Editing a minibinder against a cupin domain

We start with an 88-residue minibinder that lays one of its strands alongside a strand of its target, a cupin type-2 domain-containing protein. Every structure and binding outcome here is a computational estimate, and none has been measured.

The target's sequence is: MVSLQSLDDLEGEPHAELFPGEEPQTIRLSLDEGEEIAPHQHPDRQIVFHQLSGAVDVTLGEETYELSPGDVARFDGDQYVSPKARSDSEALLVLAPREE

The starting design is: GKSMVEVRIYLSNGKELPDFENMTFEEFMEILKESEDFEKGLDFVKVEFEENGKKYRRYFPVPNYYSEDEMKEIFEEIRELYKELKKR

This is the structural model for those sequences.
Amino acid sequence: MVSLQSLDDLEGEPHAELFPGEEPQTIRLSLDEGEEIAPHQHPDRQIVFHQLSGAVDVTLGEETYELSPGDVARFDGDQYVSPKARSDSEALLVLAPREE
Amino acid sequence: GKSMVEVRIYLSNGKELPDFENMTFEEFMEILKESEDFEKGLDFVKVEFEENGKKYRRYFPVPNYYSEDEMKEIFEEIRELYKELKKR
């Protein structure tokens, strides 16, 4: 059995869940130019952040990384993360359970 | 300029926070505790305003796993932004 979801069919900002209630938690992040999410944590998660369109500055703790379409970042969810869109942006986030 | 800036504050389900100017932290938390998204772990407070015909949004995550002190800090950050926007 497969769960299949088109990103364009989702509703919700800044987060839209693709497969509610299923692991791994999978989220479409949508931010219009200049929008940001204040720093926050995802405890006990490893995060894969796949930038799909637009550019986003992702601040992790004290460091900021610019993600462009096609970039993939992986980081510990125990860090404080804060994305800020440089342009209208979409990204796919996978919040995987921590193996250890 | 002399434009009327309307500031609106919402949860992710579209529920507007009423009379935010006079809202206490306790009232804020009571509203959050009724949110399905907050109960599940994380909701967002969306601060939406319009300036010179352009819409702007700022998102404040409100996780249910934050301490009372952390939630108070978030509430105060939202309130400071609200006051700043209402001045202009």

The binder's third strand holds the center of the interface. There, Y59 makes backbone hydrogen bonds with the target's E36 and A38, while R57 and R58 pair with acidic target side chains. From the binder's second strand, F44 rests on the target's P14, H15 and I37. In a loop beyond the third strand, the binder's Y65 and Y66 reach the target's Q41. Each trial edits the best design so far, which we call the parent.

Trial 1. We begin with F44I+Y65W. The binder's F44 covers the target's P14, H15 and I37, while Y65 lies against the target's Q41 and P43 and hydrogen-bonds to the Q41 backbone. The pair is predicted to leave the binder holding the target far less tightly, and we keep the parent. The variant has no reliable placement, so we cannot read its contacts. Isoleucine may cover the patch less well than a flat ring, or tryptophan may fit poorly in the loop, but this trial cannot separate the two.

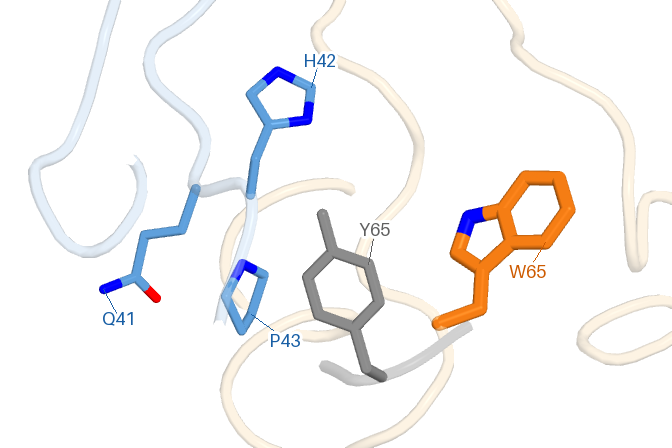
Y65W near the target's Q41, H42 and P43, with the variant laid onto the parent's pose, the old side chain in gray, the new one in orange and target residues in blue. Each close-up shows one of several predicted models, with close polar atoms joined by dashes; the text counts only contacts that most of the models share.

Trial 2. Next comes Y66K, at a loop tyrosine that hydrogen-bonds to the backbone of the target's Q41. Swapping in lysine is expected to make a weaker binder, and the edit is dropped. How this variant sits is uncertain. A flexible lysine may be a poor substitute for a rigid ring that holds its hydrogen-bonding group in place.

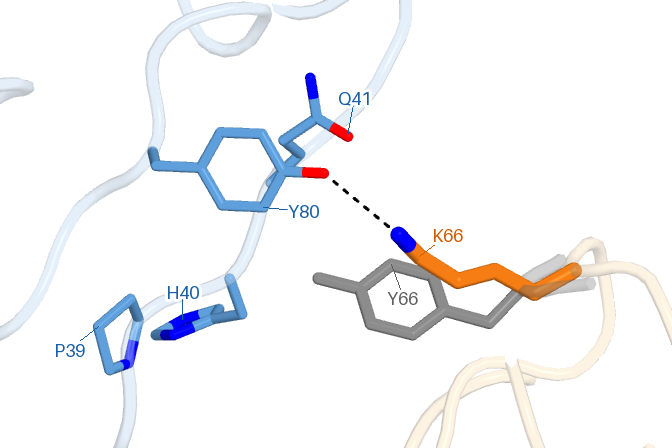
Y66K beside the target's P39, H40, Q41 and Y80.

Trial 3. Now take R58D, where the binder's arginine leans on the target's E36 and forms a salt bridge with it. The prediction flags a possible large loss of affinity, so the parent stays. No dependable pose emerges, but the chemistry suggests a reason: aspartate gives up the salt bridge and brings negative charge to an already acidic stretch of the target.

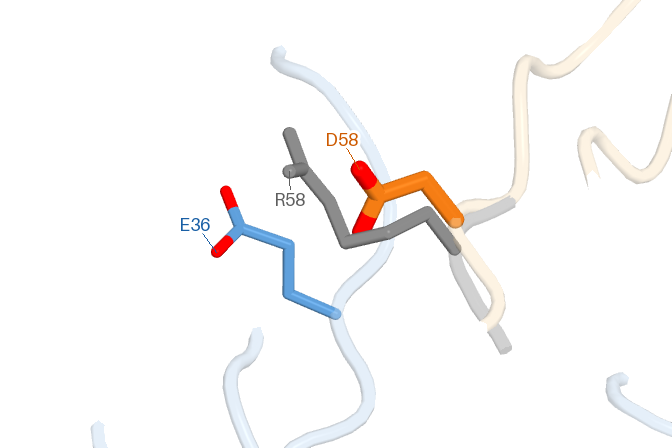
R58D next to the target's E36.

Trial 4. Here we have F44H+R57P+R58Q. On the target, F44 touches P14, H15 and I37, R57 pairs with D32 and E35, and R58 pairs with E36. With these edits, predicted binding weakens, and none is kept. The new contacts cannot be assigned with confidence. Any of the three could contribute, since histidine is more polar than phenylalanine, glutamine carries no charge, and proline both removes a charge and tends to disrupt a strand.

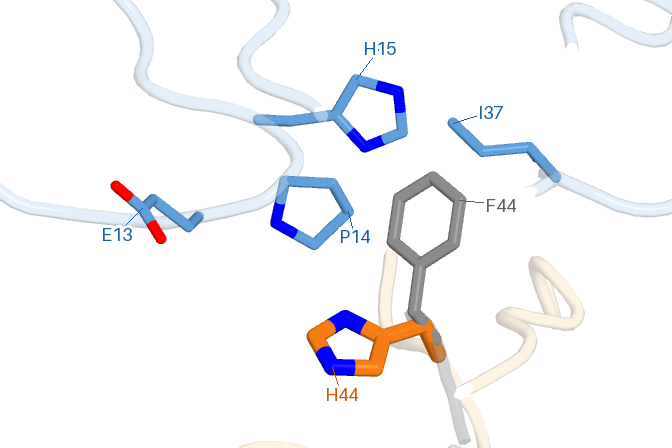
F44H with the target's E13, P14, H15 and I37.

Trial 5. We turn to F38Y+R58K. The binder's F38, in its second helix, has no lasting contact with the target, while R58 pairs with the target's E36. Set against the parent, the variant is computed to bind far better, and it becomes the new parent. K58 keeps the packing and salt bridge with E36, and Y38 stays out of the interface. Nearby, the binder's R57 gains a backbone hydrogen bond to the target's E35 and loses its salt bridge to the target's D32. The strands may pair more snugly, but these modest changes do not explain so large a gain, and neither edit can take the credit alone.

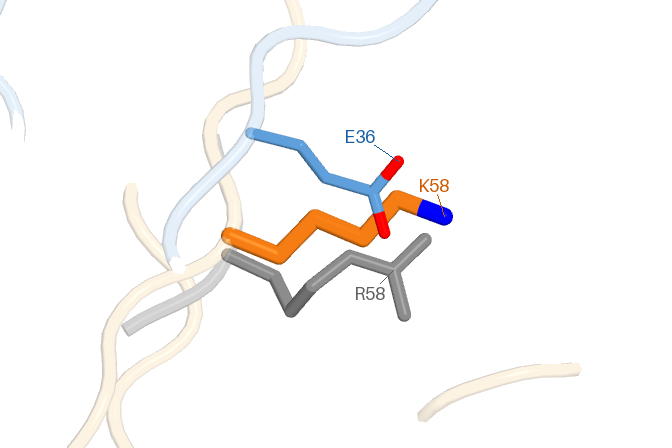
R58K beside the target's E36.

Trial 6. Consider L42K+Y59W+L81T. The binder's L42, in a loop, only grazes the target's H15 and H42, and its L81, in the third helix, makes no regular contact. Y59, besides pairing the strands, rests on the target's E13, P14, L31, E35 and I37. The modelled binder probably holds the target less tightly, so we set these edits aside. W59 keeps the backbone bonds and hydrogen-bonds to E35, but stops packing against L31 and E35. Neither K42 nor T81 engages the target. Elsewhere, the binder's K46, R57 and Y65 lose hydrogen bonds to the target's E13, E35 and Q41, respectively. Those losses may outweigh R57 regaining the target's D32 and K58 reaching its A38.

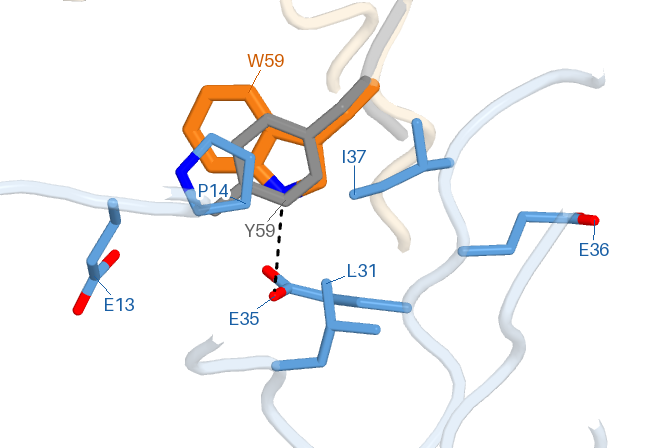
Y59W among the target's E13, P14, L31, E35, E36 and I37.

Trial 7. The next set is N13D+Y59W+E73K. The binder's N13, in a loop, and E73, in the third helix, have no steady partners on the target, while Y59 occupies the central site we just saw. Swapping these in is predicted to give a weaker binder, and the parent stands. W59 again keeps its backbone bonds but gives up packing on the target's L31 and E35, and the hydrogen bonds from the binder's K46 and R57 again disappear. The binder's D13 and K73 add no contacts. Tryptophan may shift the local fit, though it has not been tried alone.

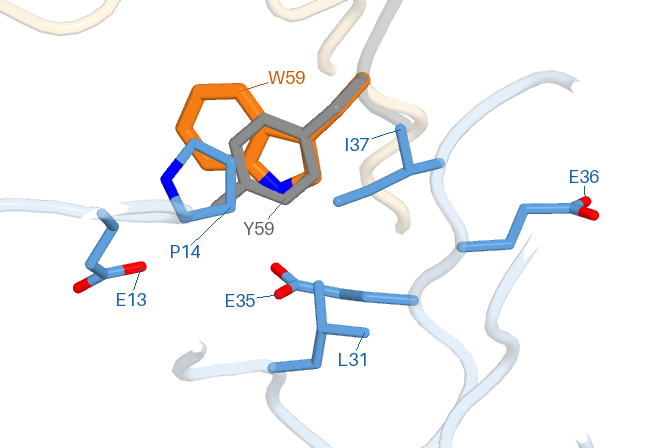
Y59W shown with the target's E13, P14, L31, E35, E36 and I37.

Trial 8. Now we have L42K+K46Y+Y66K. L42 brushes the target's H15 and H42, while K46, on the binder's second strand, and Y66 hydrogen-bond to the target's backbone at E13 and Q41, respectively. The prediction flags this set as possibly making no difference to affinity, and we keep the parent. K42 forms a salt bridge with the target's E17, K66 hydrogen-bonds to Q41, and Y46 has no steady contact. Since Y66K alone was unfavorable, the other edits may be making up for it.

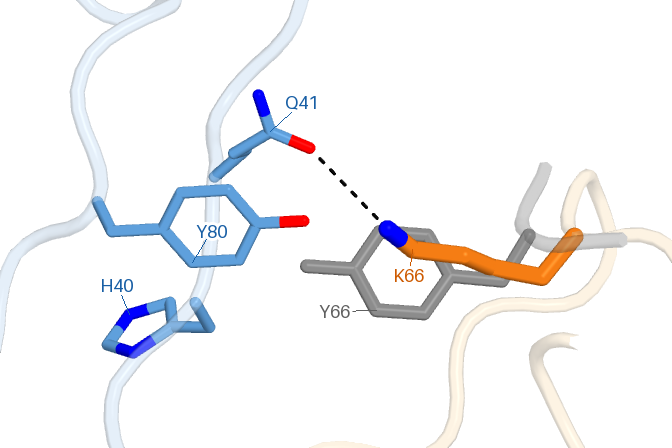
Y66K near the target's H40, Q41 and Y80.

Trial 9. Both edits in K58Y+P61K lie on the binder's third strand. K58 pairs with the target's E36, and P61 nestles against the target's I37, A38 and H40. With this pair, modelled binding weakens sharply, and both edits are discarded. The variant cannot be placed reliably. Plausibly, tyrosine forfeits a useful charge pair, or a long, charged lysine cannot fit where the compact proline sits, or both.

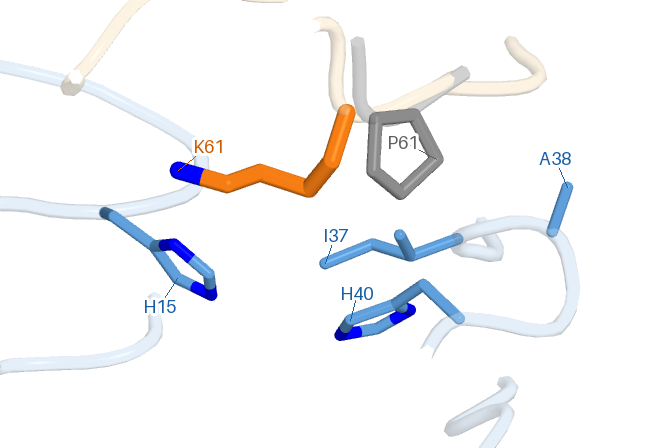
P61K with the target's H15, I37, A38 and H40.

Trial 10. Next is K46Y+Y59W+P63F. K46 bonds to the backbone of the target's E13, Y59 fills the central site, and P63, in a binder loop, has no lasting target contact. Compared with the parent, this variant shows superior predicted binding, and all three edits go forward. F63 now lies against the target's H40 and H42. W59 keeps the strand pairing and rests on the target's E13, P14 and I37, while Y46 makes no steady contact. The binder's R57 regains the target's D32, its K58 reaches the target's A38, and its Y65 loses the hydrogen bond to the target's Q41. The new ring against two histidines is an attractive explanation, since the earlier W59 variants fared worse, but P63F is never tested alone.

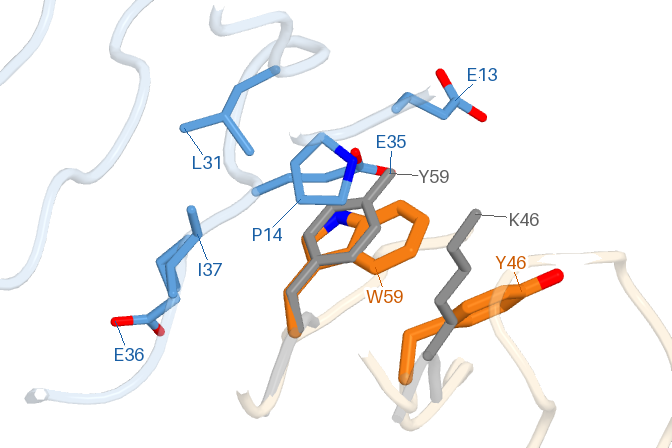
Y59W and K46Y with the target's E13, P14, L31, E35, E36 and I37.

Trial 11. We move to F44W+Y56F. F44 sits on the target's P14, H15 and I37, and Y56, on the binder's third strand, lies over the target's G34. These edits are expected to leave the binder gripping less tightly, so the parent remains. Both new rings keep the same partners, but the binder's P61 loses touch with the target's I37. The bulkier tryptophan may nudge the neighboring packing apart, although the loss of the tyrosine hydroxyl could also matter.

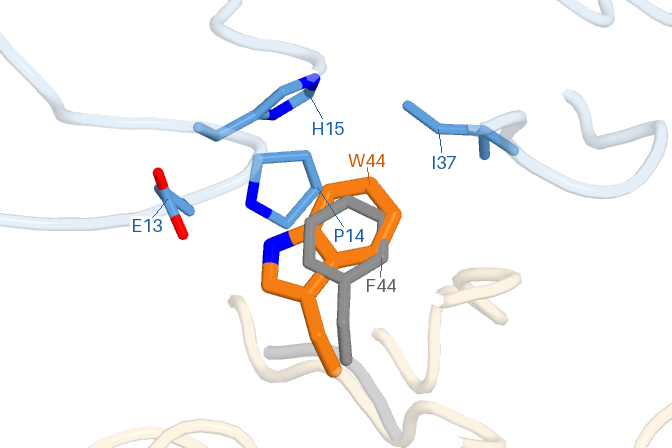
F44W beside the target's E13, P14, H15 and I37.

Trial 12. Here is L42K on its own. In this parent, the binder's leucine makes only glancing contact with the target's E17 and Q25. Swapping in lysine is predicted to make a stronger binder, and this becomes the parent. K42 hydrogen-bonds to the target's Q25. This time the gain belongs to a single edit, probably because a long side chain with a charged tip suits these polar neighbors better than leucine does.

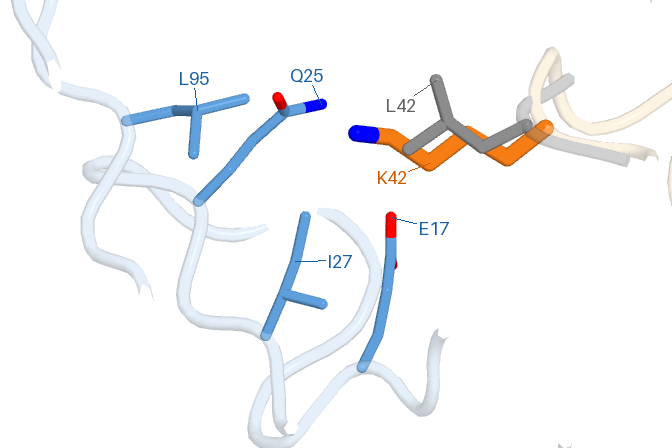
L42K among the target's E17, Q25, I27 and L95.

Trial 13. We return to Y66K, with the binder's tyrosine still bonded to the backbone of the target's Q41. The calculation flags a possible loss of affinity, and the tyrosine stays. K66 finds no steady partner, although the binder's Y65 recovers its own bond to the Q41 backbone. As in trial 2, lysine alone seems unable to replace the tyrosine's hold on this target loop.

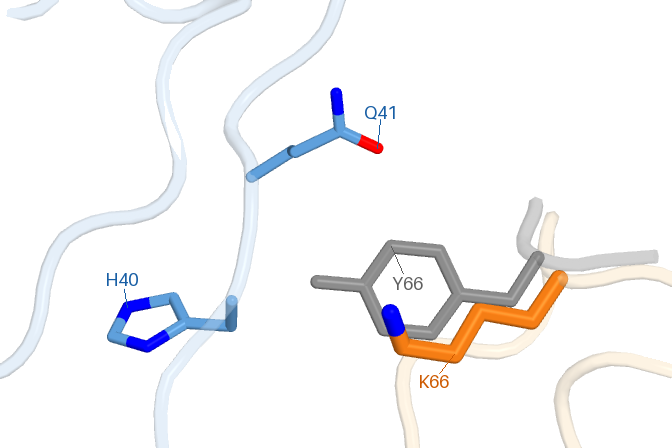
Y66K next to the target's H40 and Q41.

Trial 14. Now consider M4G+E76K. The binder's M4 lies in a loop and its E76 in the third helix, neither in regular contact with the target. With these edits, predicted binding holds steady, and the parent is retained. Neither new residue engages the target, which is probably why little changes.

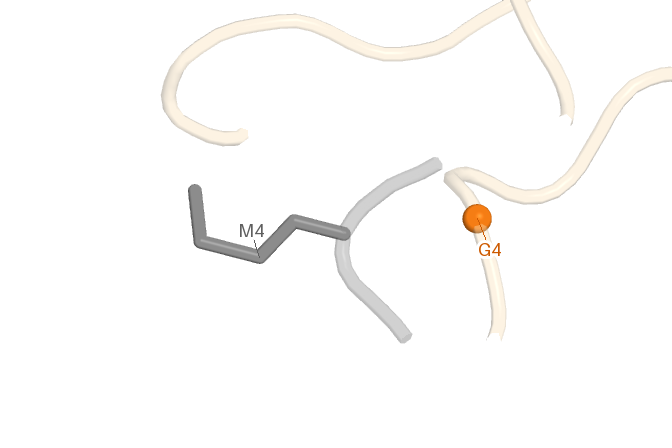
M4G, with the parent laid onto the variant's pose and no target residue close enough to be drawn.

Trial 15. The next pair is E34S+E76K, at glutamates in the binder's first and third helices that have no steady target partners. Set beside the parent, the variant is about equal in computed binding, and it is not carried forward. S34 and K76 also make no lasting contact. Making the binder more positive away from the interface appears to do little, even against an acidic site.

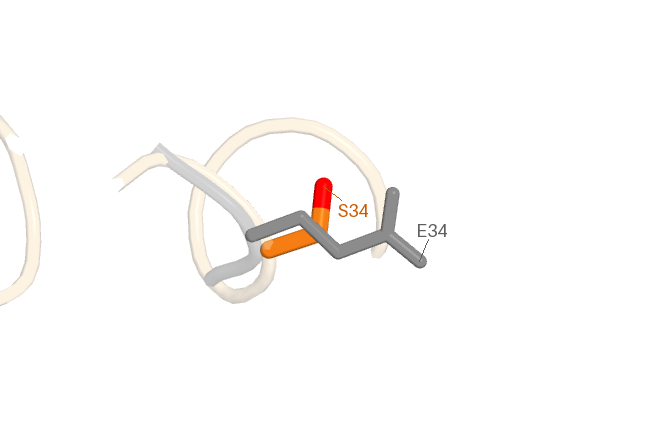
E34S on the binder, with no target residue near enough to be shown.

Trial 16. We come to R57I+F63W+E70A. R57 now forms salt bridges with the target's E13, D32 and E35, along with a backbone hydrogen bond to E35. F63 rests on the target's H40 and H42, and E70, in the binder's third helix, just brushes the target's Q41. The modelled binder probably holds the target far less tightly, and we keep the parent. There is no trustworthy pose to inspect. Taking a positive charge out of that acidic cluster is a likely cause, though the other edits may contribute.

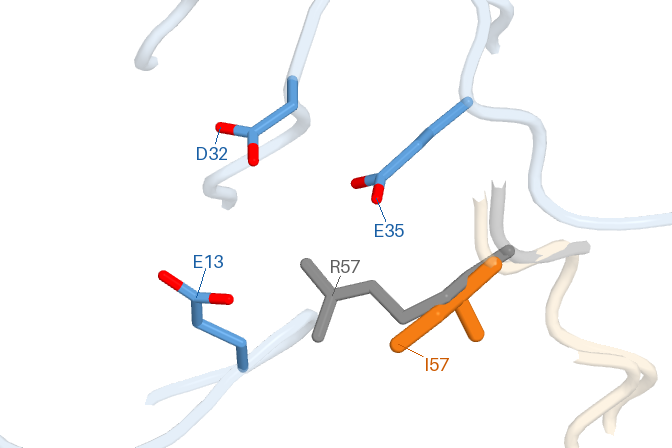
R57I with the target's E13, D32 and E35.

Trial 17. Take R57H alone, at the same arginine that pairs with the target's E13, D32 and E35. Swapping in histidine is expected to give a much weaker binder, so the parent stays. H57 touches E35 and hydrogen-bonds to it, but makes no salt bridges. The binder's K54 also loses its salt bridge to the target's E33, and its Y56 comes away from the target's G34. Histidine is shorter and mostly uncharged, which suggests that arginine's reach and charge anchor this whole part of the strand.

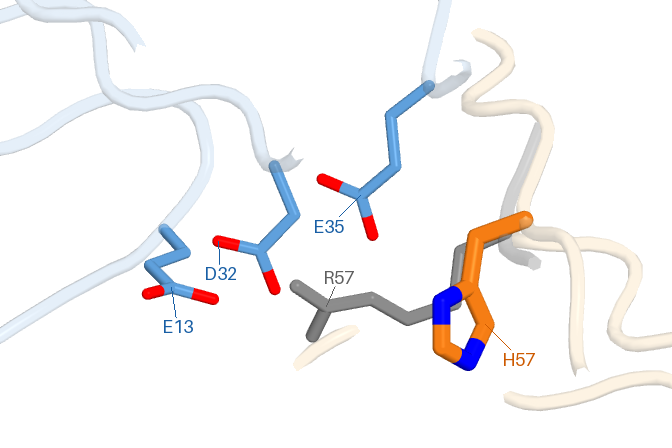
R57H beside the target's E13, D32 and E35.

The best design overall comes from trial 12 and carries F38Y+L42K+K46Y+R58K+Y59W+P63F. It is predicted to bind far better than the starting design, and its interface is modelled with confidence.

Its sequence is: GKSMVEVRIYLSNGKELPDFENMTFEEFMEILKESEDYEKGKDFVYVEFEENGKKYRKWFPVFNYYSEDEMKEIFEEIRELYKELKKR

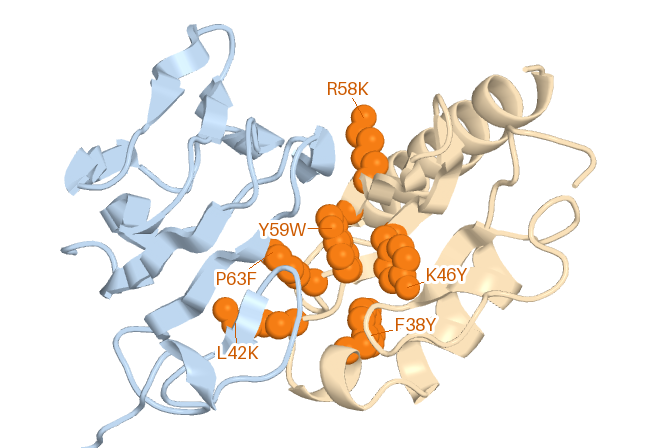
The whole final complex, with the target in pale blue, the binder in pale orange and the side chains that differ from the start as orange spheres.

So what does this target want? The predictions favor a binder strand that pairs with the target's backbone at E36 and A38 and offers positive charge to the acidic residues alongside. The clearest preference is for arginine at binder position 57, reaching the target's E13, D32 and E35. Position 58 also appears to favor a positive side chain near the target's E36, although the final lysine packs there without a steady salt bridge. Position 59 carries an aromatic ring, with no evidence that tryptophan alone beats tyrosine.

Around that strand, the favored binder has phenylalanine at 44 and a compact proline at 61, both against the target's I37. Its loops offer lysine at 42 to the target's Q25, tyrosine at 66 to the target's Q41 backbone and, on less direct evidence, phenylalanine at 63 to the target's H40 and H42.

The predictions argue against removing the binder's charge at 57, putting an acid at 58 or exchanging Y66 for lysine. Replacements for F44 and P61 also fare poorly, though they are only tried alongside other edits. Positive charge seems to help where it meets a specific partner on the target, and adding it elsewhere brings no predicted benefit.